Biochemist: What surface of the target, a bacterial DUF6265 domain-containing protein, does this minibinder cover?

Structural biologist: It lies across a set of strands and their adjoining loops, where hydrophobic patches mix with charged side chains. All structures and binding changes here are computational predictions, not experimental observations.

Biochemist: The target sequence is: MRYTLLLLSLFTLLLYSCKNEEKHAVVSSQFDYLIGDWERTNSKGGSATSEHWRAATSEDLRGHGYTIEDEDTVFNERMRIYKKQEQWMLSISGPNEKPTLFKITQHTNSAFTAVNPDNEFPKIITYSYFDDVLTATISAEDTEIPFIFWRMED

The starting binder is: DEYEEIKKVFEENENDPAKLLKYLIEIAEKKGLDELVKILKAALEALEMDSKEREKAINKLISKFEKYARSPGGVPKELVKAVLDVFEIIEDN

The two are predicted to dock like this:
């Protein structure tokens, strides 16, 4: 990507801590439960995994997932929920990789299912929110990996 | 059928995680899955550690694999299942 993306990653950390208008974004009620900072509770230990979601517009949510081991970031992922011609989409990419797109085929005010049957794994990604717990599950057929999060205190 | 062969190998070697890891490393190498190969080789090396150090190393590798598997387009589902199964065997011993 361009040098602006690298500068934006550094600058967004600084700007985000200084911005007082972050709450002006309008978010669809269908995905409001995602907004915030989430810490994984079912890691095996030795690492800390988190996800962070914010609304850019009512139809554009941006997520960032990372894992830290021994003070080093060892995994970094960007996510996006957006509407394309009335179809909600989930996009997932690593730092230097082209996004993989999933169609959101079902969604409620507390859950969604996104599918890409052409992908080997995962073919299905689900997010569901219940009782202050956010669960993101990746799967294909009978194989699944759950990521269970608590909302972080701000 | 590769899935059926993996299943058979696991049934025949359920108490030998080192042999299972070596088998999976060979598959991952043939598929060009370099990051998975690194994870599996580290798991094989961890089997030589004392049980407390081994548990820490394996836990880190499980976490790394779970995030790696989330990156779309990398690992066939049958291989994902096999890797999860071998980690479960290691944890049970």
């Amino acid at each position: 990507m361009r040098y602006t993306l690298l500068l934006l990653s550094l600058f967004t950390l600084l700007l985000y801590s200084c911005k007082n208008e972050e709450k002006h974004a309008v978010v669809s009620s269908q995905f409001d439960y995602l907004i915030g900072d989430w810490e994984r509770t079912n890691s095996k230990g030795g690492s800390a995994t988190s996800e962070h979601w914010r609304a850019a517009t009512s139809e554009d949510l941006r997520g960032h997932g990372y894992t830290i081991e021994d003070e080093d970031t060892v995994f970094n992922e960007r996510m996006r929920i957006y509407k394309k011609q009335e179809q909600w989409m989930l996009s997932i990419s690593g730092p230097n990789e082209k996004p993989t797109l999933f169609k959101i085929t079902q969604h409620t005010n507390s859950a969604f299912t996104a599918v890409n049957p052409d992908n080997e794994f995962p073919k299905i990604i689900t997010y569901s929110y219940f009782d202050d717990v956010l669960t993101a599950t990746i799967s294909a057929e009978d194989t699944e990996i759950p990521f269970i999060f608590w909302r972080m205190e701000d | 059928d590769e899935y059926e062969e993996i299943k058979k190998v696991f049934e025949e070697n359920e108490n030998d995680p080192a042999k299972l890891l070596k088998y999976l490393i060979e598959i991952a190498e043939k598929k060009g899955l370099d990051e998975l190969v690194k994870i599996l080789k580290a798991a094989l090396e961890a089997l030589e550690m004392d049980s407390k150090e081994r548990e820490k190393a394996i836990n880190k590798l499980i976490s790394k694999f779970e995030k790696y598997a989330r990156s779309p387009g990398g690992v066939p589902k049958e291989l994902v299942k096999a890797v999860l199964d071998v980690f479960e065997i290691i944890e049970d011993n």

What does the first trial, V80L, do?

Structural biologist: The binder's Val80, in helix 5, rests against target Phe121 and Thr143. Leucine is predicted to weaken binding greatly, and the binder has no reliable placement. There may be little room for a longer side chain.

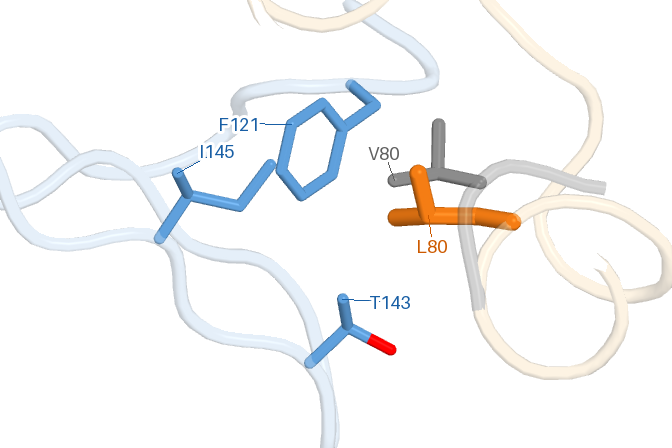
V80L near target Phe121, Thr143 and Ile145, with the old side chain gray, the new one orange and target residues blue. These views use one predicted model apiece and draw its polar contacts as dashes; the description keeps to bonds found in a majority of the models.

Biochemist: What about A69G, in helix 4?

Structural biologist: The binder's Ala69 also touches target Phe121. Binding is predicted to weaken. Glycine only grazes that ring, so the missing methyl probably matters, and glycine may also loosen the helix.

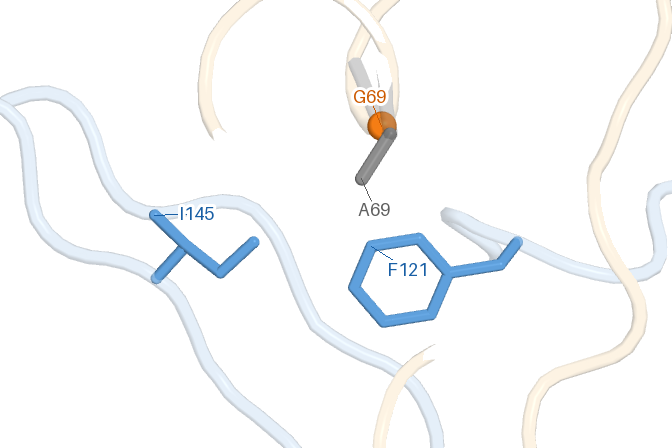
A69G with target Phe121 and Ile145.

Biochemist: And K64L, in the same helix?

Structural biologist: The binder's Lys64 just brushes target Glu69. Predicted binding stays about the same. Leucine reaches target Val74, but elsewhere a hydrogen bond to target Ser47 is lost, perhaps offsetting that. The start remains the running best.

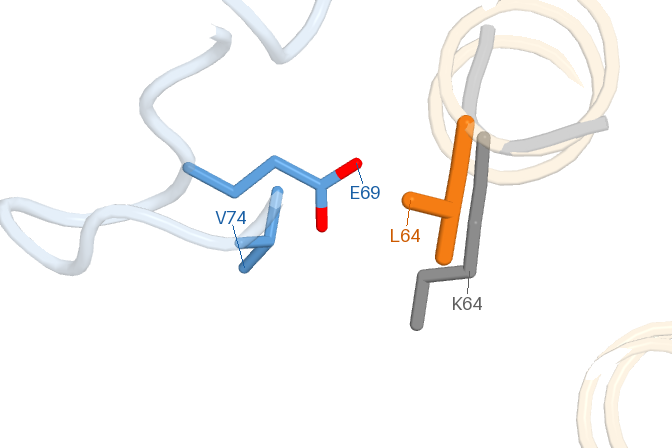
K64L with target Glu69 and Val74.

Biochemist: How does E66L fare?

Structural biologist: The binder's Glu66, in helix 4, forms a salt bridge with target Arg40 and lies against target Ile145 and Phe147. The change is predicted to weaken binding sharply, with no dependable docking. Leucine could suit the hydrophobic neighbors, but the arginine apparently needs an acidic partner.

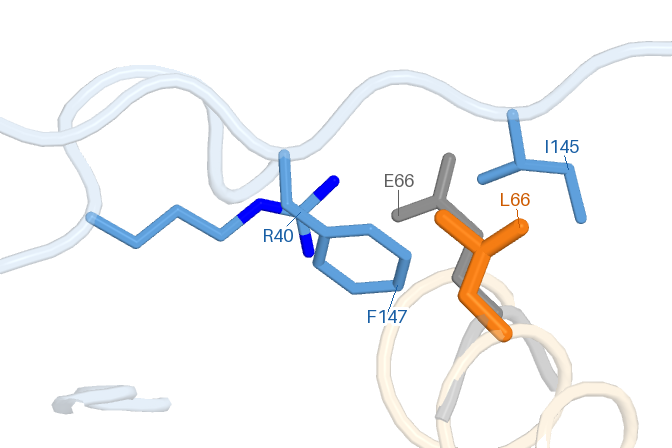
E66L, overlaid on the earlier design's pose, with target Arg40, Ile145 and Phe147.

Biochemist: What happens with L84F?

Structural biologist: In helix 5, the binder's Leu84 meets target Ile145. Phenylalanine is predicted to weaken binding substantially. It still touches that isoleucine, but binder Glu66 and Lys67 both lose target Phe147, suggesting that the bulky ring shifts helix 4.

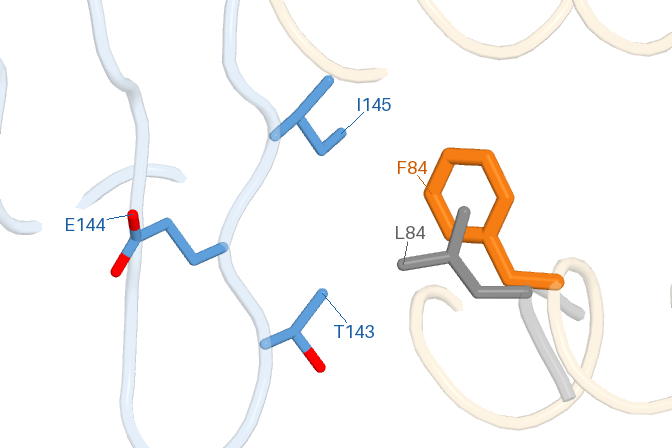
L84F with target Thr143, Glu144 and Ile145.

Biochemist: And S63L?

Structural biologist: The binder's Ser63, in helix 4, hydrogen-bonds to target Ser47 and the backbone of target Lys44. The prediction is weaker binding. Leucine sits against target Ser43 and Ser47 but makes neither bond, a likely drawback beside such a polar loop.

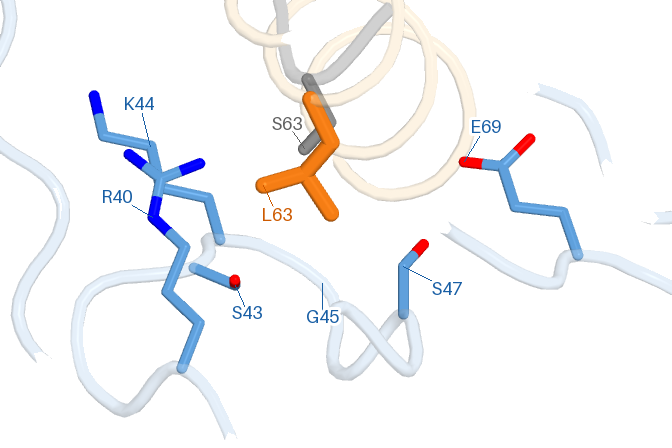
S63L with target Arg40, Ser43, Lys44, Gly45, Ser47 and Glu69.

Biochemist: What does S71I do?

Structural biologist: The binder's Ser71, in the loop after helix 4, makes only glancing contact with target Phe75, Glu77 and Phe121. Isoleucine is predicted to strengthen binding. It settles against the target's Phe75 and Glu77, probably covering surface that serine is too small to reach. This becomes the running best.

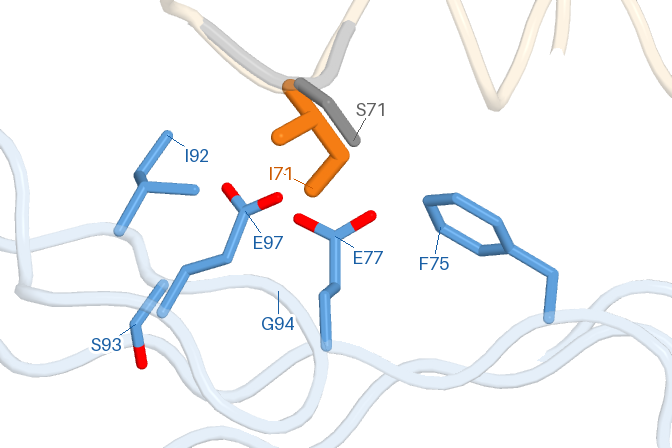
S71I with target Phe75, Glu77, Ile92, Ser93, Gly94 and Glu97.

Biochemist: With Ile71 carried forward, what about V75I?

Structural biologist: The binder's Val75, in that same loop, skims target Glu120 and Phe121. Predicted binding is essentially unchanged. Isoleucine gets no better grip, so its extra carbon seems to add little.

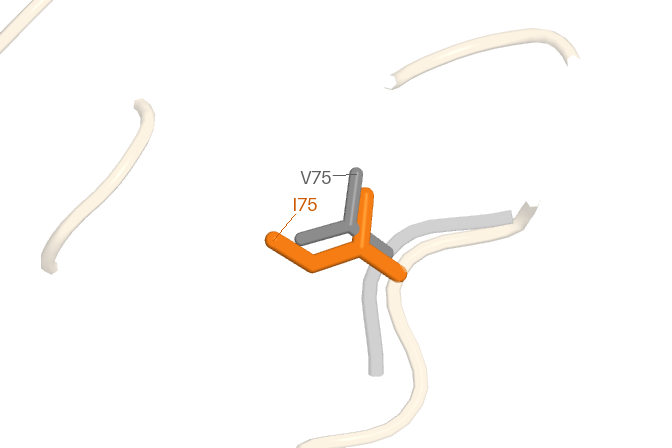
V75I, with no target residue close enough to be drawn.

Biochemist: And E91R?

Structural biologist: The binder's Glu91, in helix 5, makes a salt bridge with target Lys44. A large weakening of binding is predicted. Arginine puts positive charge beside the lysine, and binder Asn59 and Lys60 lose contacts with that target loop, plausibly through repulsion.

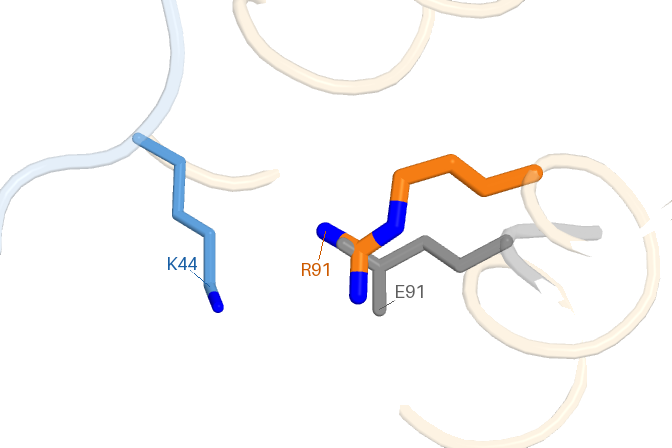
E91R with target Lys44.

Biochemist: How about P76K?

Structural biologist: The binder's loop residue Pro76 leans on target Glu120. The change makes little predicted difference. Lysine keeps the contact without forming a salt bridge, which may be why its charge brings no benefit.

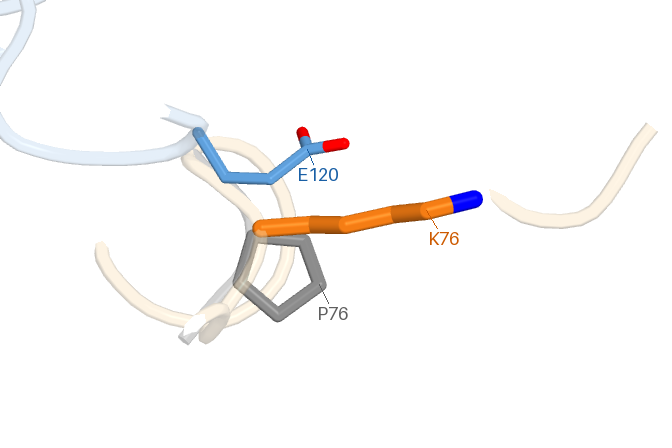
P76K with target Glu120.

Biochemist: What does V80M give?

Structural biologist: In the running best, binder Val80 touches target Phe121. Methionine is predicted to weaken binding markedly. It reaches target Phe121 and Thr143, but helix 4 loses contacts with target Lys44, Gly46 and Thr49. The extra length may push the binder out of position.

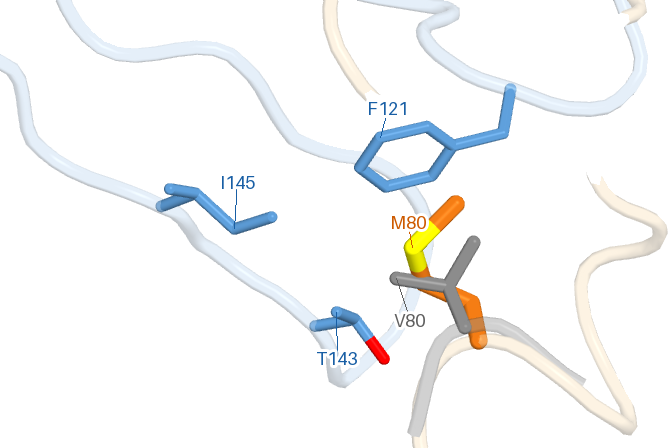
V80M with target Phe121, Thr143 and Ile145.

Biochemist: And E91A?

Structural biologist: This replaces the binder glutamate paired with target Lys44. Binding is predicted to weaken, though less than with arginine. Alanine makes no lasting target contact. Together, the two variants suggest that losing the attraction costs something and adding repulsion costs more.

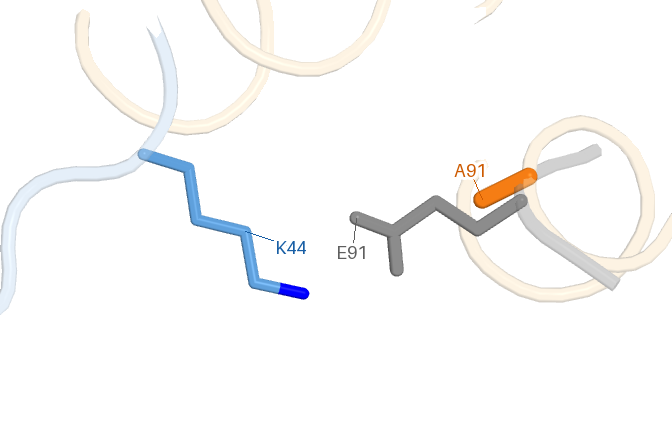
E91A with target Lys44.

Biochemist: What about V80T?

Structural biologist: The binder's Val80 still rests on target Phe121. Threonine is predicted to weaken binding, less severely than leucine or methionine. It keeps the contact and roughly valine's shape, but swaps a methyl for a hydroxyl. The site seems to want a side chain both compact and nonpolar.

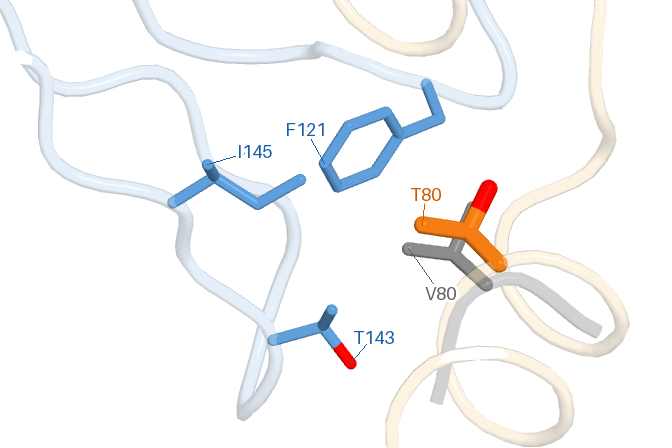
V80T with target Phe121, Thr143 and Ile145.

Biochemist: And E66K?

Structural biologist: The binder's Glu66 pairs with target Arg40, beside target Ile145 and Phe147. Lysine is predicted to weaken binding drastically, and no credible bound arrangement emerges. Like leucine, it cannot pair with the arginine, and it would probably repel it too.

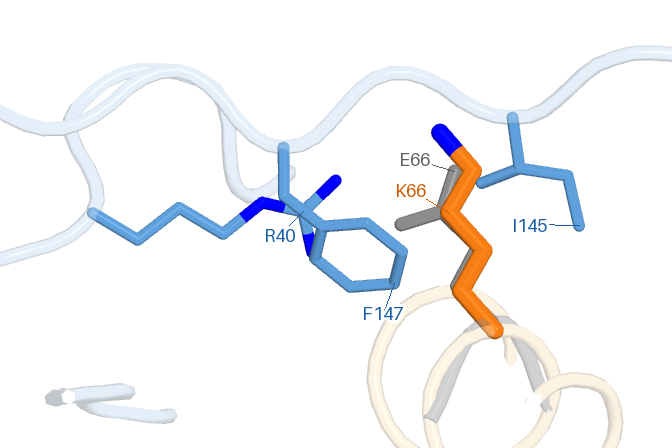
E66K, overlaid on the earlier design's pose, with target Arg40, Ile145 and Phe147.

Biochemist: What happens with K67Q?

Structural biologist: The binder's Lys67, in helix 4, contacts target Thr49, Phe75 and Phe147 and forms a salt bridge with target Glu77. Glutamine is predicted to strengthen binding, giving a new running best. It retains only the Phe75 contact, so the contacts don't explain the gain. Possibly a neutral side chain is easier to bury here.

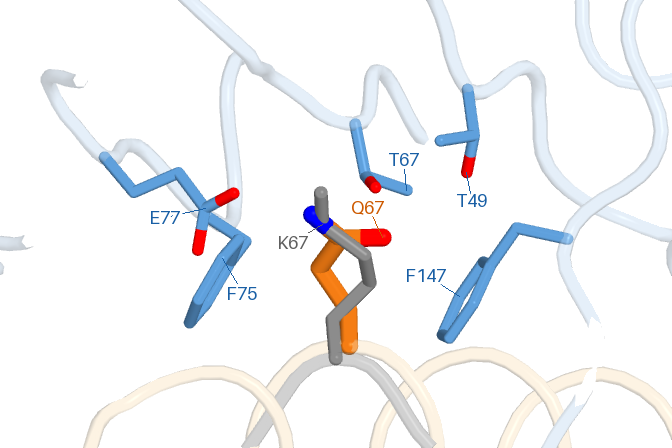
K67Q with target Thr49, Thr67, Phe75, Glu77 and Phe147.

Biochemist: With Ile71 and Gln67 in place, what about E35Q?

Structural biologist: The binder's Glu35, in helix 3, has no consistent contact with the target. Predicted binding holds about level. Glutamine has none either, so this charge seems unimportant to the interface.

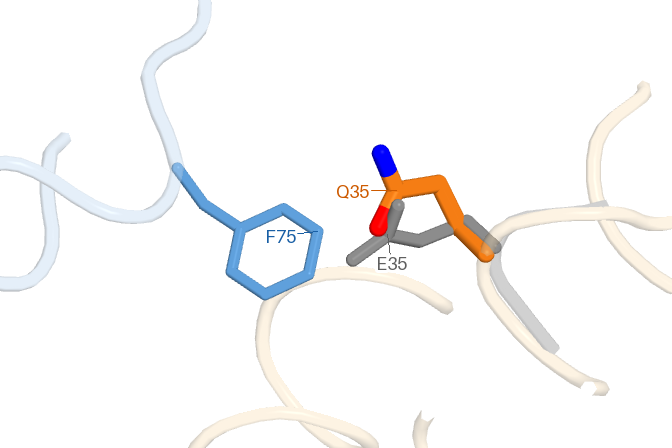
E35Q with target Phe75.

Biochemist: And S63D?

Structural biologist: In the running best, binder Ser63 hydrogen-bonds to target Ser43 and the backbone of target Lys44. Aspartate is predicted to strengthen binding, and the change is kept. It hydrogen-bonds to the backbone of target Lys44, Gly45, Gly46 and Ser47, and to the Ser47 side chain. A carboxylate can accept bonds from several backbone NH groups, which likely explains why it suits this loop and leucine does not.

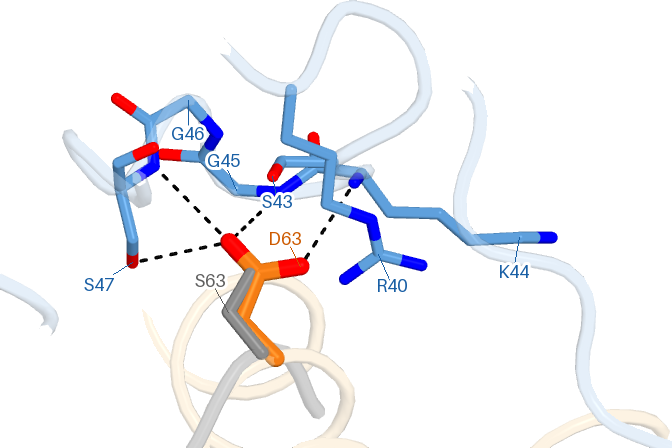
S63D with target Arg40, Ser43, Lys44, Gly45, Gly46 and Ser47.

Biochemist: Which design is best overall?

Structural biologist: The one combining S71I, K67Q and S63D. It is predicted to bind far more strongly than the start, and its interface is modelled with confidence.

Its sequence is: DEYEEIKKVFEENENDPAKLLKYLIEIAEKKGLDELVKILKAALEALEMDSKEREKAINKLIDKFEQYARIPGGVPKELVKAVLDVFEIIEDN

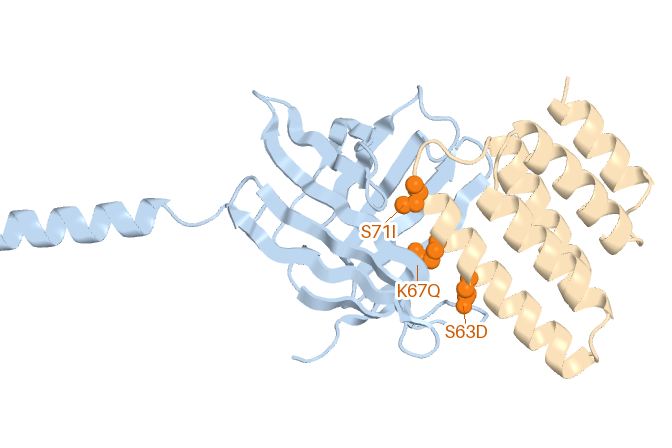
The whole final complex, with the target pale blue, the binder pale orange and side chains that differ from the start as orange spheres.

Biochemist: So what does this target want from a binder?

Structural biologist: The predictions favor acidic residues at three binder positions: Asp63 in the target loop from Ser43 to Ser47, Glu66 against target Arg40, and Glu91 against target Lys44. They favor closely fitted nonpolar side chains too, with binder Ala69 and Val80 on target Phe121, binder Leu84 on target Ile145, and binder Ile71 on target Phe75. Neutral glutamine is preferred to lysine at binder position 67, and in the final model it hydrogen-bonds to target Thr49.

Binder Arg70 pairs with target Glu51 and Glu77, and binder Pro72 nestles against target Ile92, Thr100 and Phe102. Both look central, though no trial tests them. Binder positions 35, 64, 75 and 76 each tolerate the one change tried.

The predictions argue against removing or reversing the charge at binder positions 66 and 91, leucine at 63, glycine at 69, a longer or polar side chain at 80, and a bulky ring at 84.